Nanobody design against a Sulfurovum SiaC family protein

How can a binder grip a surface that mixes greasy side chains, charged groups and exposed backbone? Covering the greasy parts also displaces water from their polar neighbours, which then need new partners. This is the problem posed by a site, made mostly of β-strands, on a SiaC family regulatory phosphoprotein domain-containing protein from an unclassified Sulfurovum. All structures here are computer models, and the effects on binding are predicted from them rather than measured.

Target, possibly one domain of the full protein: MTKLHIKATKSSPEILLDPTTHQHTLKGESYPENSLEFYREFFDWIDAYIDTLEDTQEVIFNIELIYFNSSSSKVLMDLFDIFDDACEEGKSIAVNWIYNEDNDAILEYGEEFAEDYENLKFNFVVI

Starting nanobody: DVQLQASGGGSVQAGGSLRLSCVASQNISSFIGMGWYRQVPGSQRERVALILSGSTYYAGSVEGRFTISRDNAKNSIYLQMNNLKPEDSAVYYCRASNRTGYWGQGTQVTVSS

The two are predicted to dock like this:
């Protein structure tokens, strides 16, 4: 597999997926006009990646979003469903939910996500 | 209780280099976030460089000039600052974080033109 790098725009996050380091990043803001279209390549990559992933390989997904809309919230739920299912099957995936001290709303969203998933570990990281 | 000790500040002419060090009282591998911040009097503290697990990030004003690194064996994080400019003059603070963020004591960097 090869690295996927999508540059941030005003309304969409930077996406960096690295199959050699197993450390991945979503960073910025997410309110694209068509979330299905924007995230299609992202999910295609994720599905292929998990199919190749060894159970013992530690995977870190860094999420540093300062804003996201309701359609992007659905994207995150779909992503975390995939990760949680993979963890139930023995994969070692964790989410670092990164938030600024003065952005309580982002922290609260992360806490709400974490409550929905039994197998996927969330780490909360203040910056 | 985590203690961070920052050092390596000083005075340097523009174009010069400095290396900041931050030694932790606990194993730094237990922190997901590690970073350097800076502050001039009367302004908000600015994030300069950050390590999140294995990824590094830089403020645009320092990208290409500053490098953050860590050495788990020495329980330390570093900031290599090259091609320093007068606007880099500030008190620099290291930070280590999970849900709780810990700050080091500041170290003064002064860059003269």
């Amino acid at each position: 597999m090869t690295k996927l790098h999508i540059k941030a725009t005003k309304s969409s996050p930077e996406i960096l997926l690295d199959p050699t380091t197993h450390q991945h990043t979503l960073k910025g803001e997410s309110y694209p006009e068509n979330s299905l279209e924007f995230y299609r390549e992202f999910f295609d990559w994720i599905d292929a990646y998990i199919d190749t992933l060894e159970d013992t390989q530690e995977v870190i997904f860094n999420i540093e979003l300062i804003y996201f809309n309701s359609s992007s919230s659905k994207v995150l739920m779909d992503l975390f469903d995939i990760f949680d299912d993979a963890c139930e099957e023995g994969k070692s995936i964790a989410v670092n939910w990164i938030y600024n001290e003065d952005n309580d709303a982002i922290l609260e969203y992360g806490e709400e996500f974490a409550e929905d998933y039994e197998n996927l570990k969330f780490n909360f990281v203040v910056i | 209780d985590v203690q961070l000790q920052a050092s390596g500040g000083g005075s340097v002419q523009a174009g010069g280099s400095l290396r900041l060090s931050c030694v932790a009282s606990q194993n730094i591998s237990s922190f997901i976030g590690m970073g350097w911040y800076r502050q001039v009097p009367g302004s908000q503290r600015e994030r300069v460089a950050l390590i999140l697990s294995g990824s590094t990030y830089y403020a645009g004003s320092v990208e290409g000039r500053f490098t953050i690194s860590r050495d788990n064996a020495k329980n330390s994080i570093y900031l290599q600052m090259n091609n320093l400019k007068p606007e880099d003059s500030a008190v620099y603070y290291c930070r280590a974080s999970n849900r709780t963020g810990y700050w080091g004591q500041g170290t003064q960097v002064t860059v003269s033109s």

Residues are numbered sequentially along each chain, not by an antibody scheme. Replacements are always in the binder, and each round is made on and compared with the running best, initially the starting nanobody.

Round 1. Should p.Ser97Ala/p.Arg99Asp go forward, judging by the prediction? In the binder's CDR3, Ser97 hydrogen-bonds to the backbone of target Val126. Arg99 forms a salt bridge with target Glu111, rests against Leu107 and pairs backbones with Phe124. Result: No; it seems to undermine binding severely. The variant cannot be placed reliably. Losing a hydroxyl and bringing an acid toward target Glu111 could both hurt, but their effects are not separated.

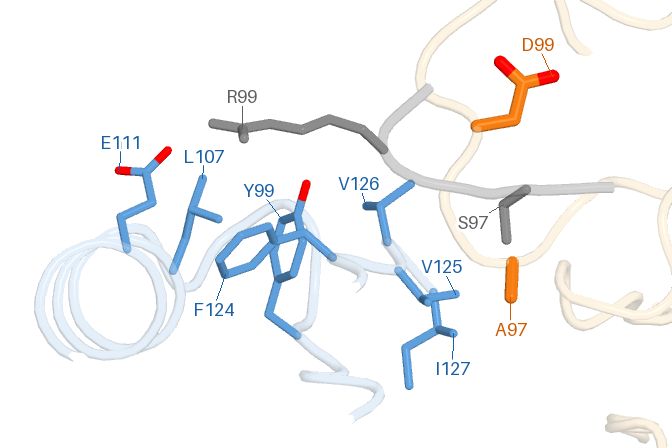
The p.Ser97Ala/p.Arg99Asp variant is overlaid on the earlier pose near target Glu111, Phe124 and Val126, with old side chains gray, new ones orange and target residues blue. Dashes in these pictures mark polar contacts in a single prediction; a bond that most other predictions lack is treated as absent in the text.

Round 2. Is p.Ser55Gly/p.Arg99Asn predicted to make a better binder? Ser55, in CDR2, makes a backbone hydrogen bond with target Gln23, while Arg99 holds target Glu111. Result: No, a worse one. Gly55 has no lasting contact, and Asn99 keeps the backbone pairing with target Phe124 but not the salt bridge. Binder Ser53 gains a bond to target Asn62, while binder Arg47 and Tyr57 lose theirs to target Glu64 and Thr25. The lost charge pairs may contribute, though neither replacement is isolated.

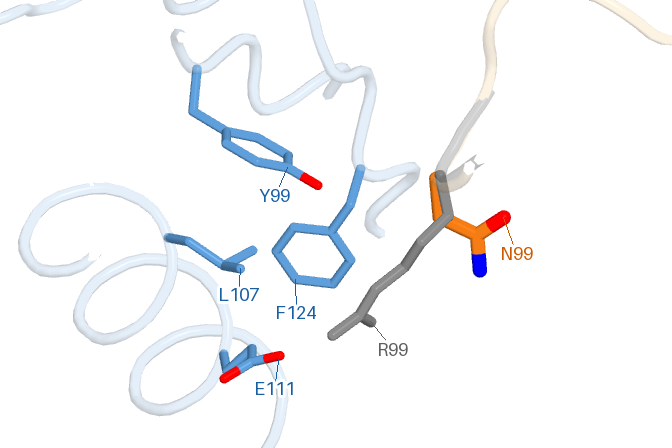
The p.Arg99Asn replacement is shown with target Leu107, Glu111 and Phe124.

Round 3. Does p.Arg95Trp leave predicted binding better or worse than the running best? Arg95, at the base of CDR3, forms a salt bridge with Glu101 in a target loop. Result: Much worse. No trustworthy binding arrangement emerges. A rigid, neutral indole is probably a poor substitute for a flexible cation beside this acid.

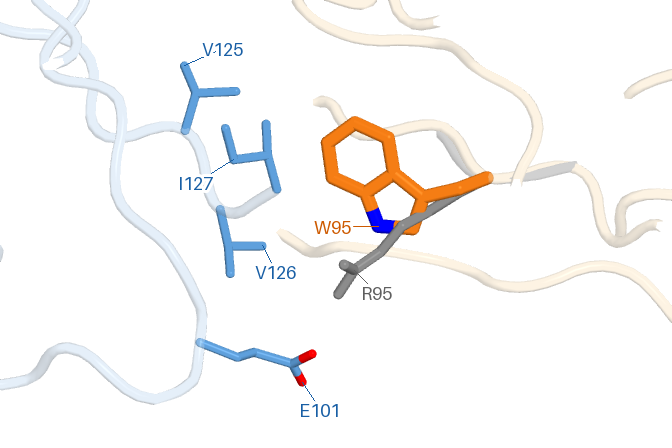
The p.Arg95Trp variant is overlaid on the earlier pose near target Glu101, Val126 and Ile127.

Round 4. Is predicted binding lower or higher after p.Leu52Lys? Leu52, in CDR2, lies against target Ile98. Result: Far lower. The model gives no dependable complex. Lysine likely brings a charge that is costly to bury against a hydrocarbon side chain.

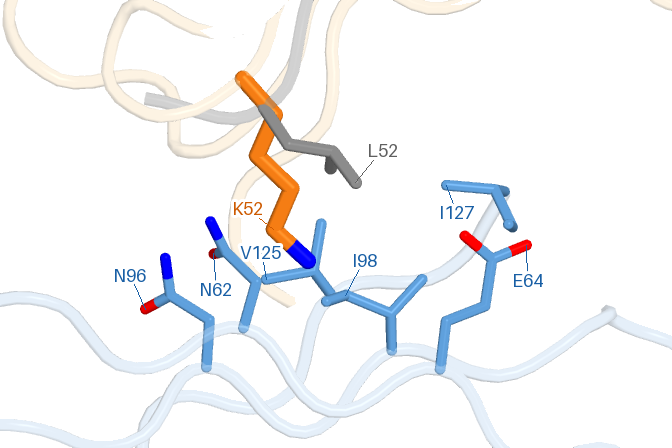
The p.Leu52Lys variant is overlaid on the earlier pose near target Asn96, Ile98 and Ile127.

Round 5. What effect does p.Ile32Leu/p.Ser53Trp have on predicted affinity? Ile32, in CDR1, covers target Asn96, Asn123 and Val125, and Ser53, in CDR2, hydrogen-bonds to the same Asn96. Result: Affinity decreases sharply. The binder's position becomes uncertain. Tryptophan may be too large for the serine's place, but the altered branching at binder position 32 could also matter.

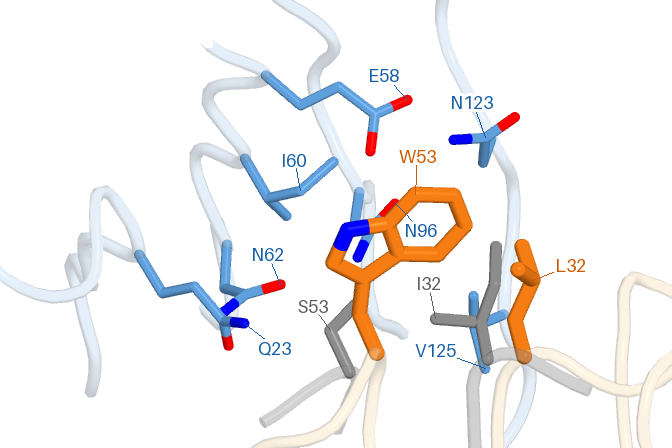
The p.Ile32Leu/p.Ser53Trp replacements are shown with target Gln23, Ile60, Asn96 and Val125.

Round 6. Do the predictions support taking p.Gly101Asn forward? The binder's Gly101, in CDR3, only brushes target Val126. Result: No; it seems to weaken binding greatly. No convincing placement is found, and so faint a contact does not explain why. The loop may depend on glycine's small size or backbone freedom.

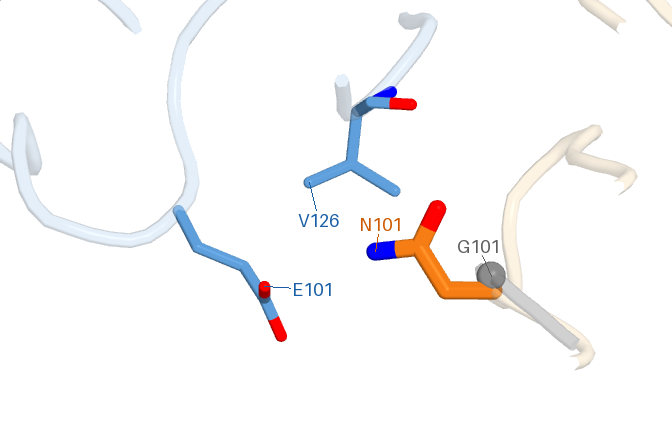
The p.Gly101Asn variant is overlaid on the earlier pose near target Glu101 and Val126.

Round 7. Does p.Leu52Ile make a better binder in the model? Leu52 supplies CDR2's nonpolar contact with target Ile98. Result: Yes, it does, and this variant becomes the running best. Ile52 touches target Asn96 as well as Ile98. Elsewhere, binder Ser55 gains a hydrogen bond to target Asn62, and binder Arg99 settles against target Phe124. Isoleucine stays hydrophobic but branches closer to the backbone, which may fit this strand surface more snugly.

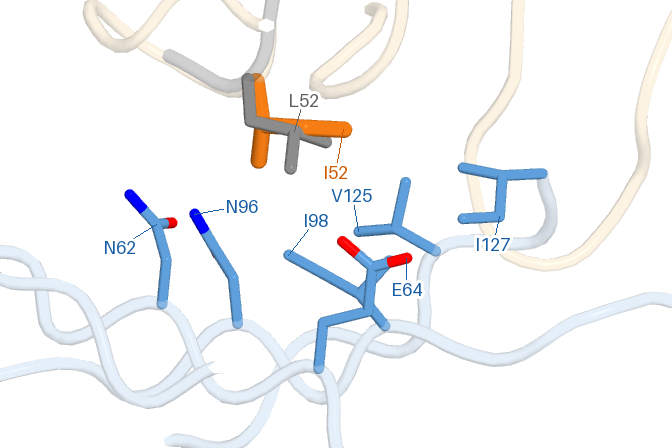
The p.Leu52Ile replacement is shown with target Asn62, Asn96 and Ile98.

Round 8. Is the binder expected to bind better or worse with p.Arg95Gly? In the running best, Arg95 pairs with target Glu101 and also hydrogen-bonds to the backbone of target Ile127. Result: Much worse. The variant finds no well-defined position. Since tryptophan and glycine both fare badly, the loss of arginine's charge and hydrogen bonding is a likelier common cause than size.

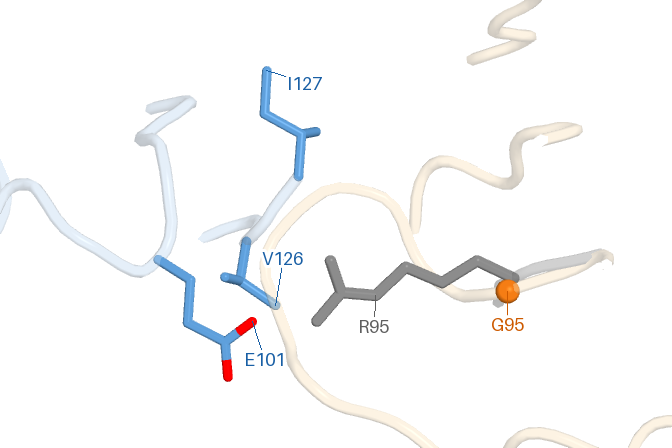
The p.Arg95Gly variant is overlaid on the earlier pose near target Glu101, Val126 and Ile127.

Round 9. Is computed binding lower or higher after p.Arg99Gly/p.Thr100Gln? Binder Arg99 now engages target Tyr99 as well as Glu111 and Phe124, while its CDR3 neighbour Thr100 skims target Val126. Result: Far lower. Gly99 retains only the backbone pairing with target Phe124, and Gln100 remains peripheral. Binder Asn98 loses its backbone bond to target Val126, and CDR2 contacts rearrange. Removing the salt bridge while loosening the backbone could unsettle the loop, though a contribution from Gln100 cannot be excluded.

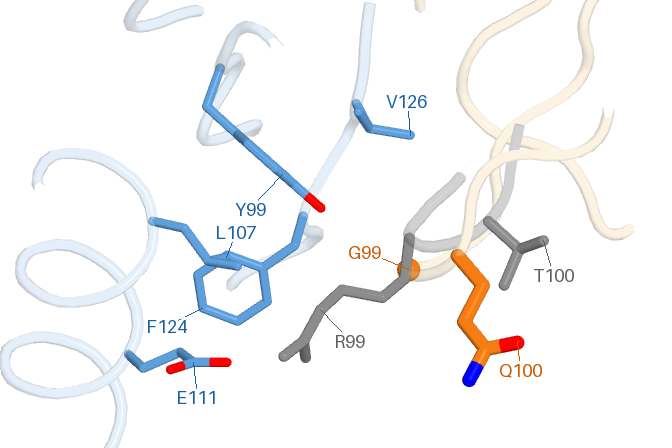
The p.Arg99Gly/p.Thr100Gln replacements are shown with target Tyr99, Glu111, Phe124 and Val126.

Round 10. How does p.Ser55Thr/p.Tyr57Gln affect modelled affinity? In CDR2, Ser55 hydrogen-bonds to target Gln23 and Asn62, while Tyr57 leans on and hydrogen-bonds to target Thr25. Result: Affinity increases, and both replacements join Ile52 in the running best. Thr55 makes only glancing contacts, whereas Gln57 lies along target Lys27 and hydrogen-bonds to it and to Glu64. An amide can both accept from lysine and donate to glutamate, which plausibly explains the gain, but neither replacement is tested alone.

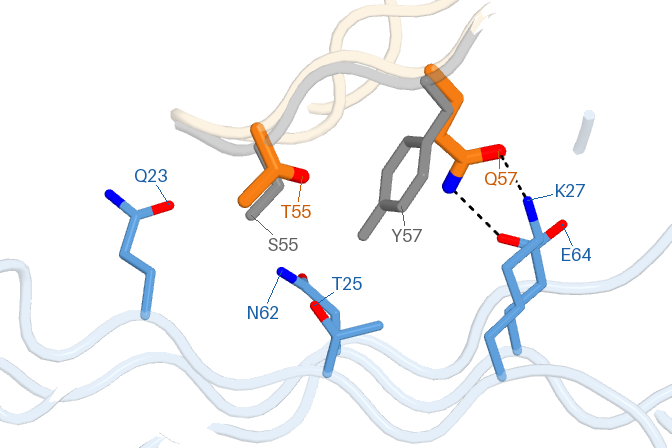
The p.Ser55Thr/p.Tyr57Gln replacements are shown with target Gln23, Thr25, Lys27, Asn62 and Glu64.

Round 11. Should p.Gly101Glu be kept, going by the model? Binder Gly101 still just grazes target Val126. Result: No; it seems to undermine binding. The new glutamate rests on target Val126 but comes close to the target's own Glu101, and binder Arg99 loses its bond to target Tyr99. Repulsion may contribute. However, neutral asparagine fares even worse on the starting design, so losing glycine itself may be the shared problem.

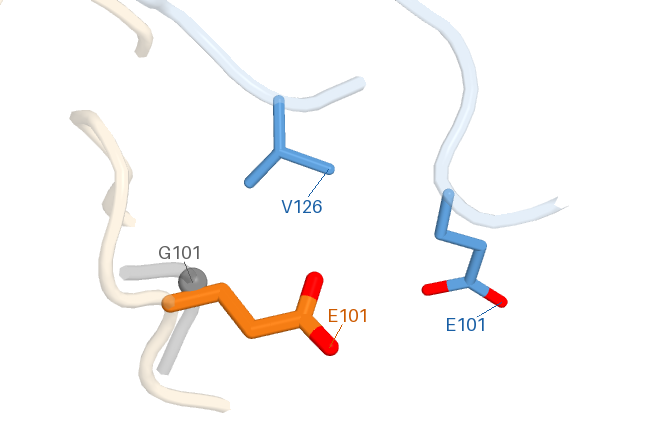
The p.Gly101Glu replacement is shown with target Glu101 and Val126.

Round 12. Is p.Ser53Gly/p.Ser97Gly expected to make a better binder? These serines hydrogen-bond to target Asn96 and the backbone of target Val126, respectively. Result: No, a worse one. Both glycines make only faint contact, and a new bond from binder Arg47 to target Asn100 evidently does not compensate. The missing hydroxyls or the added flexibility could be responsible, with each position's share unknown.

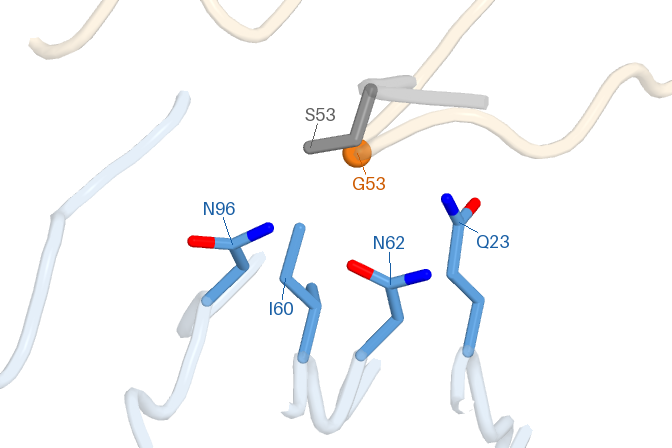
The p.Ser53Gly replacement is shown with target Gln23, Ile60, Asn62 and Asn96.

Round 13. Does p.Arg99Phe leave modelled binding better or worse than the running best? Binder Arg99 combines its salt bridge to target Glu111 with backbone hydrogen bonds involving target Tyr99 and Phe124. Result: Worse. Phe99 preserves the backbone bonds and lies against target Leu107, but cannot pair with Glu111. This single replacement suggests that the charge is worth more than a nonpolar contact, consistent with the losses in rounds 1, 2 and 9.

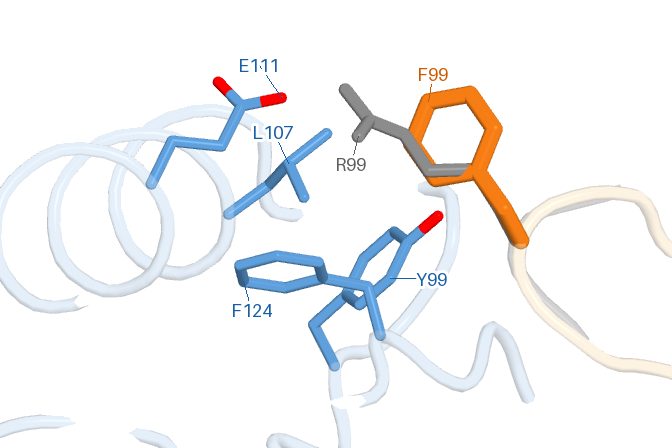
The p.Arg99Phe replacement is shown with target Tyr99, Leu107, Glu111 and Phe124.

Round 14. Is binding expected to be lower or higher after p.Ser53Phe? The hydroxyl of Ser53 hydrogen-bonds to target Asn96. Result: Far lower. The ring meets target Gln23 and Ile60, and the bond to Asn96 is gone. As with tryptophan in round 5, a bulky aromatic seems ill-suited to this small polar spot.

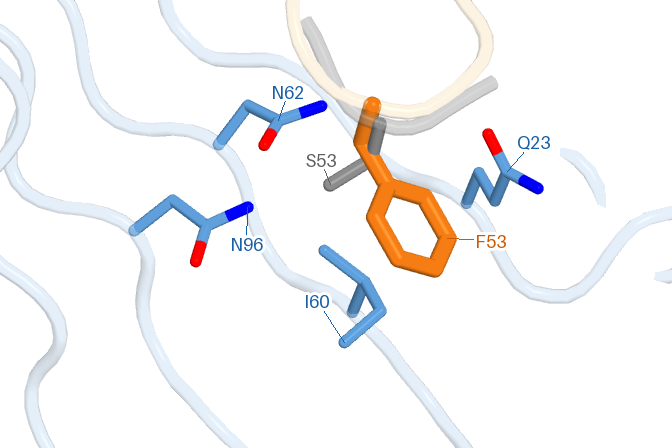
The p.Ser53Phe replacement is shown with target Gln23, Ile60, Asn62 and Asn96.

Round 15. What does p.Gly54Tyr do to predicted affinity? Gly54, in CDR2, makes a backbone hydrogen bond with target Gln23. Result: There is no discernible effect, and the running best keeps glycine. Tyr54 rests against target Gln23 in place of the hydrogen bond, and binder Ile52 renews its contact with target Asn96. There appears to be room for a ring here, with gains and losses roughly cancelling.

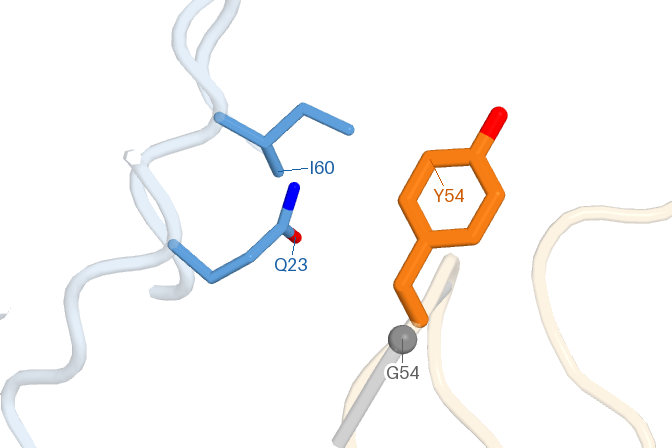
The p.Gly54Tyr replacement is shown with target Gln23 and Ile60.

Round 16. Does the model favor carrying p.Ser53Lys forward? Ser53 is again the partner of target Asn96. Result: No; it seems to damage binding badly. Lys53 finds no consistent partner, and the binder shifts. Binder Arg47, Gly54 and Gln57 lose contacts with target Ile127, Gln23 and Glu64, respectively. Polarity alone is apparently insufficient, and every variant at this position fits a need for a short hydrogen-bonding side chain.

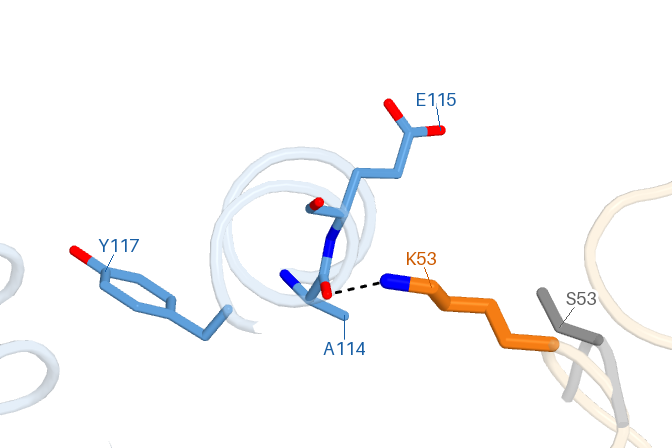
The p.Ser53Lys replacement is shown near target Ala114, Glu115 and Tyr117, with the old binder overlaid on the new pose.

Round 17. Is p.Ile32Phe computed to make a better binder? Ile32, in CDR1, sits against target Asn123 and Val125. Result: No, a worse one. Phe32 touches the same residues, so the contacts do not explain the loss. Isoleucine's shape may simply fit better, which would also agree with the leucine-containing variant of round 5.

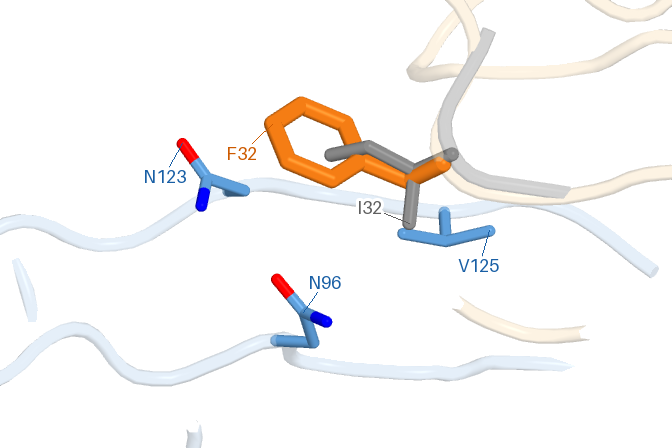
The p.Ile32Phe replacement is shown with target Asn96, Asn123 and Val125.

Round 18. Does p.Arg95Met/p.Ser97Gln leave predicted binding better or worse? Arg95 holds target Glu101 and the Ile127 backbone, while Ser97 bonds to the backbone of target Val126. Result: Worse. The binder adopts a different orientation, with Met95 against target Val126 and Gln97 hydrogen-bonding to the backbone of target Phe124 and Val126. The lost salt bridge is a plausible cause, given rounds 3 and 8, but the paired replacements and changed orientation leave this uncertain.

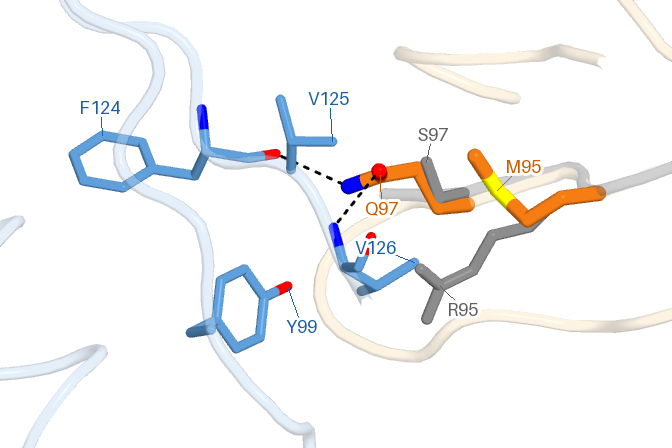
The p.Arg95Met/p.Ser97Gln replacements are shown near target Phe124, Val125 and Val126, with the old binder overlaid on the new pose.

The overall best design comes from round 10 and carries p.Leu52Ile/p.Ser55Thr/p.Tyr57Gln. It is predicted to bind far better than the starting nanobody, through a confidently modelled interface.

Final nanobody: DVQLQASGGGSVQAGGSLRLSCVASQNISSFIGMGWYRQVPGSQRERVALIISGTTQYAGSVEGRFTISRDNAKNSIYLQMNNLKPEDSAVYYCRASNRTGYWGQGTQVTVSS

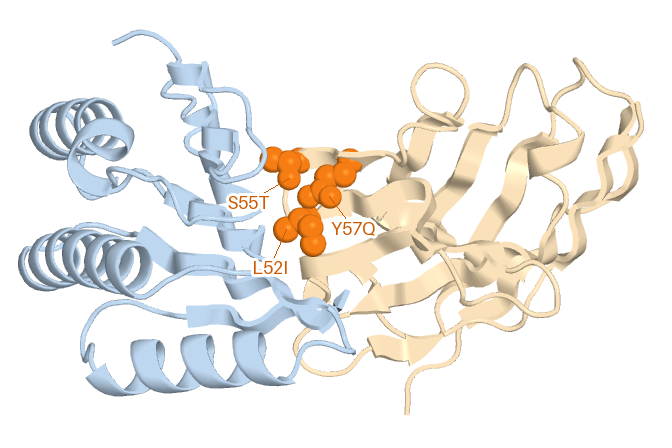
The whole final complex is shown with the target pale blue, the binder pale orange and the side chains that differ from the start as orange spheres.

What does this target want from a binder? The predictions favor a CDR3 that pairs with the backbone of target Phe124 and Val126 through binder residues 97 to 99, with Arg95 and Arg99 meeting target Glu101 and Glu111. Serine at binder position 97 is worth retaining, though it is never changed alone. On the nonpolar patch, they favor isoleucine at binder positions 32 and 52, against target Val125 and Ile98. Binder Leu50 and framework Arg47 cover target Ile127, and Arg47 also pairs with target Glu64, but neither is tested.

On the polar strands, the predictions favor a small hydroxyl at binder position 53 for target Asn96, and Gln57, introduced together with Thr55, for target Lys27 and Glu64. Binder position 54 tolerates tyrosine without benefit. They argue against giving up the arginines at binder positions 95 and 99, placing lysine at 52, adding bulk at 32 or 53, or replacing the binder's Gly101, however little it touches.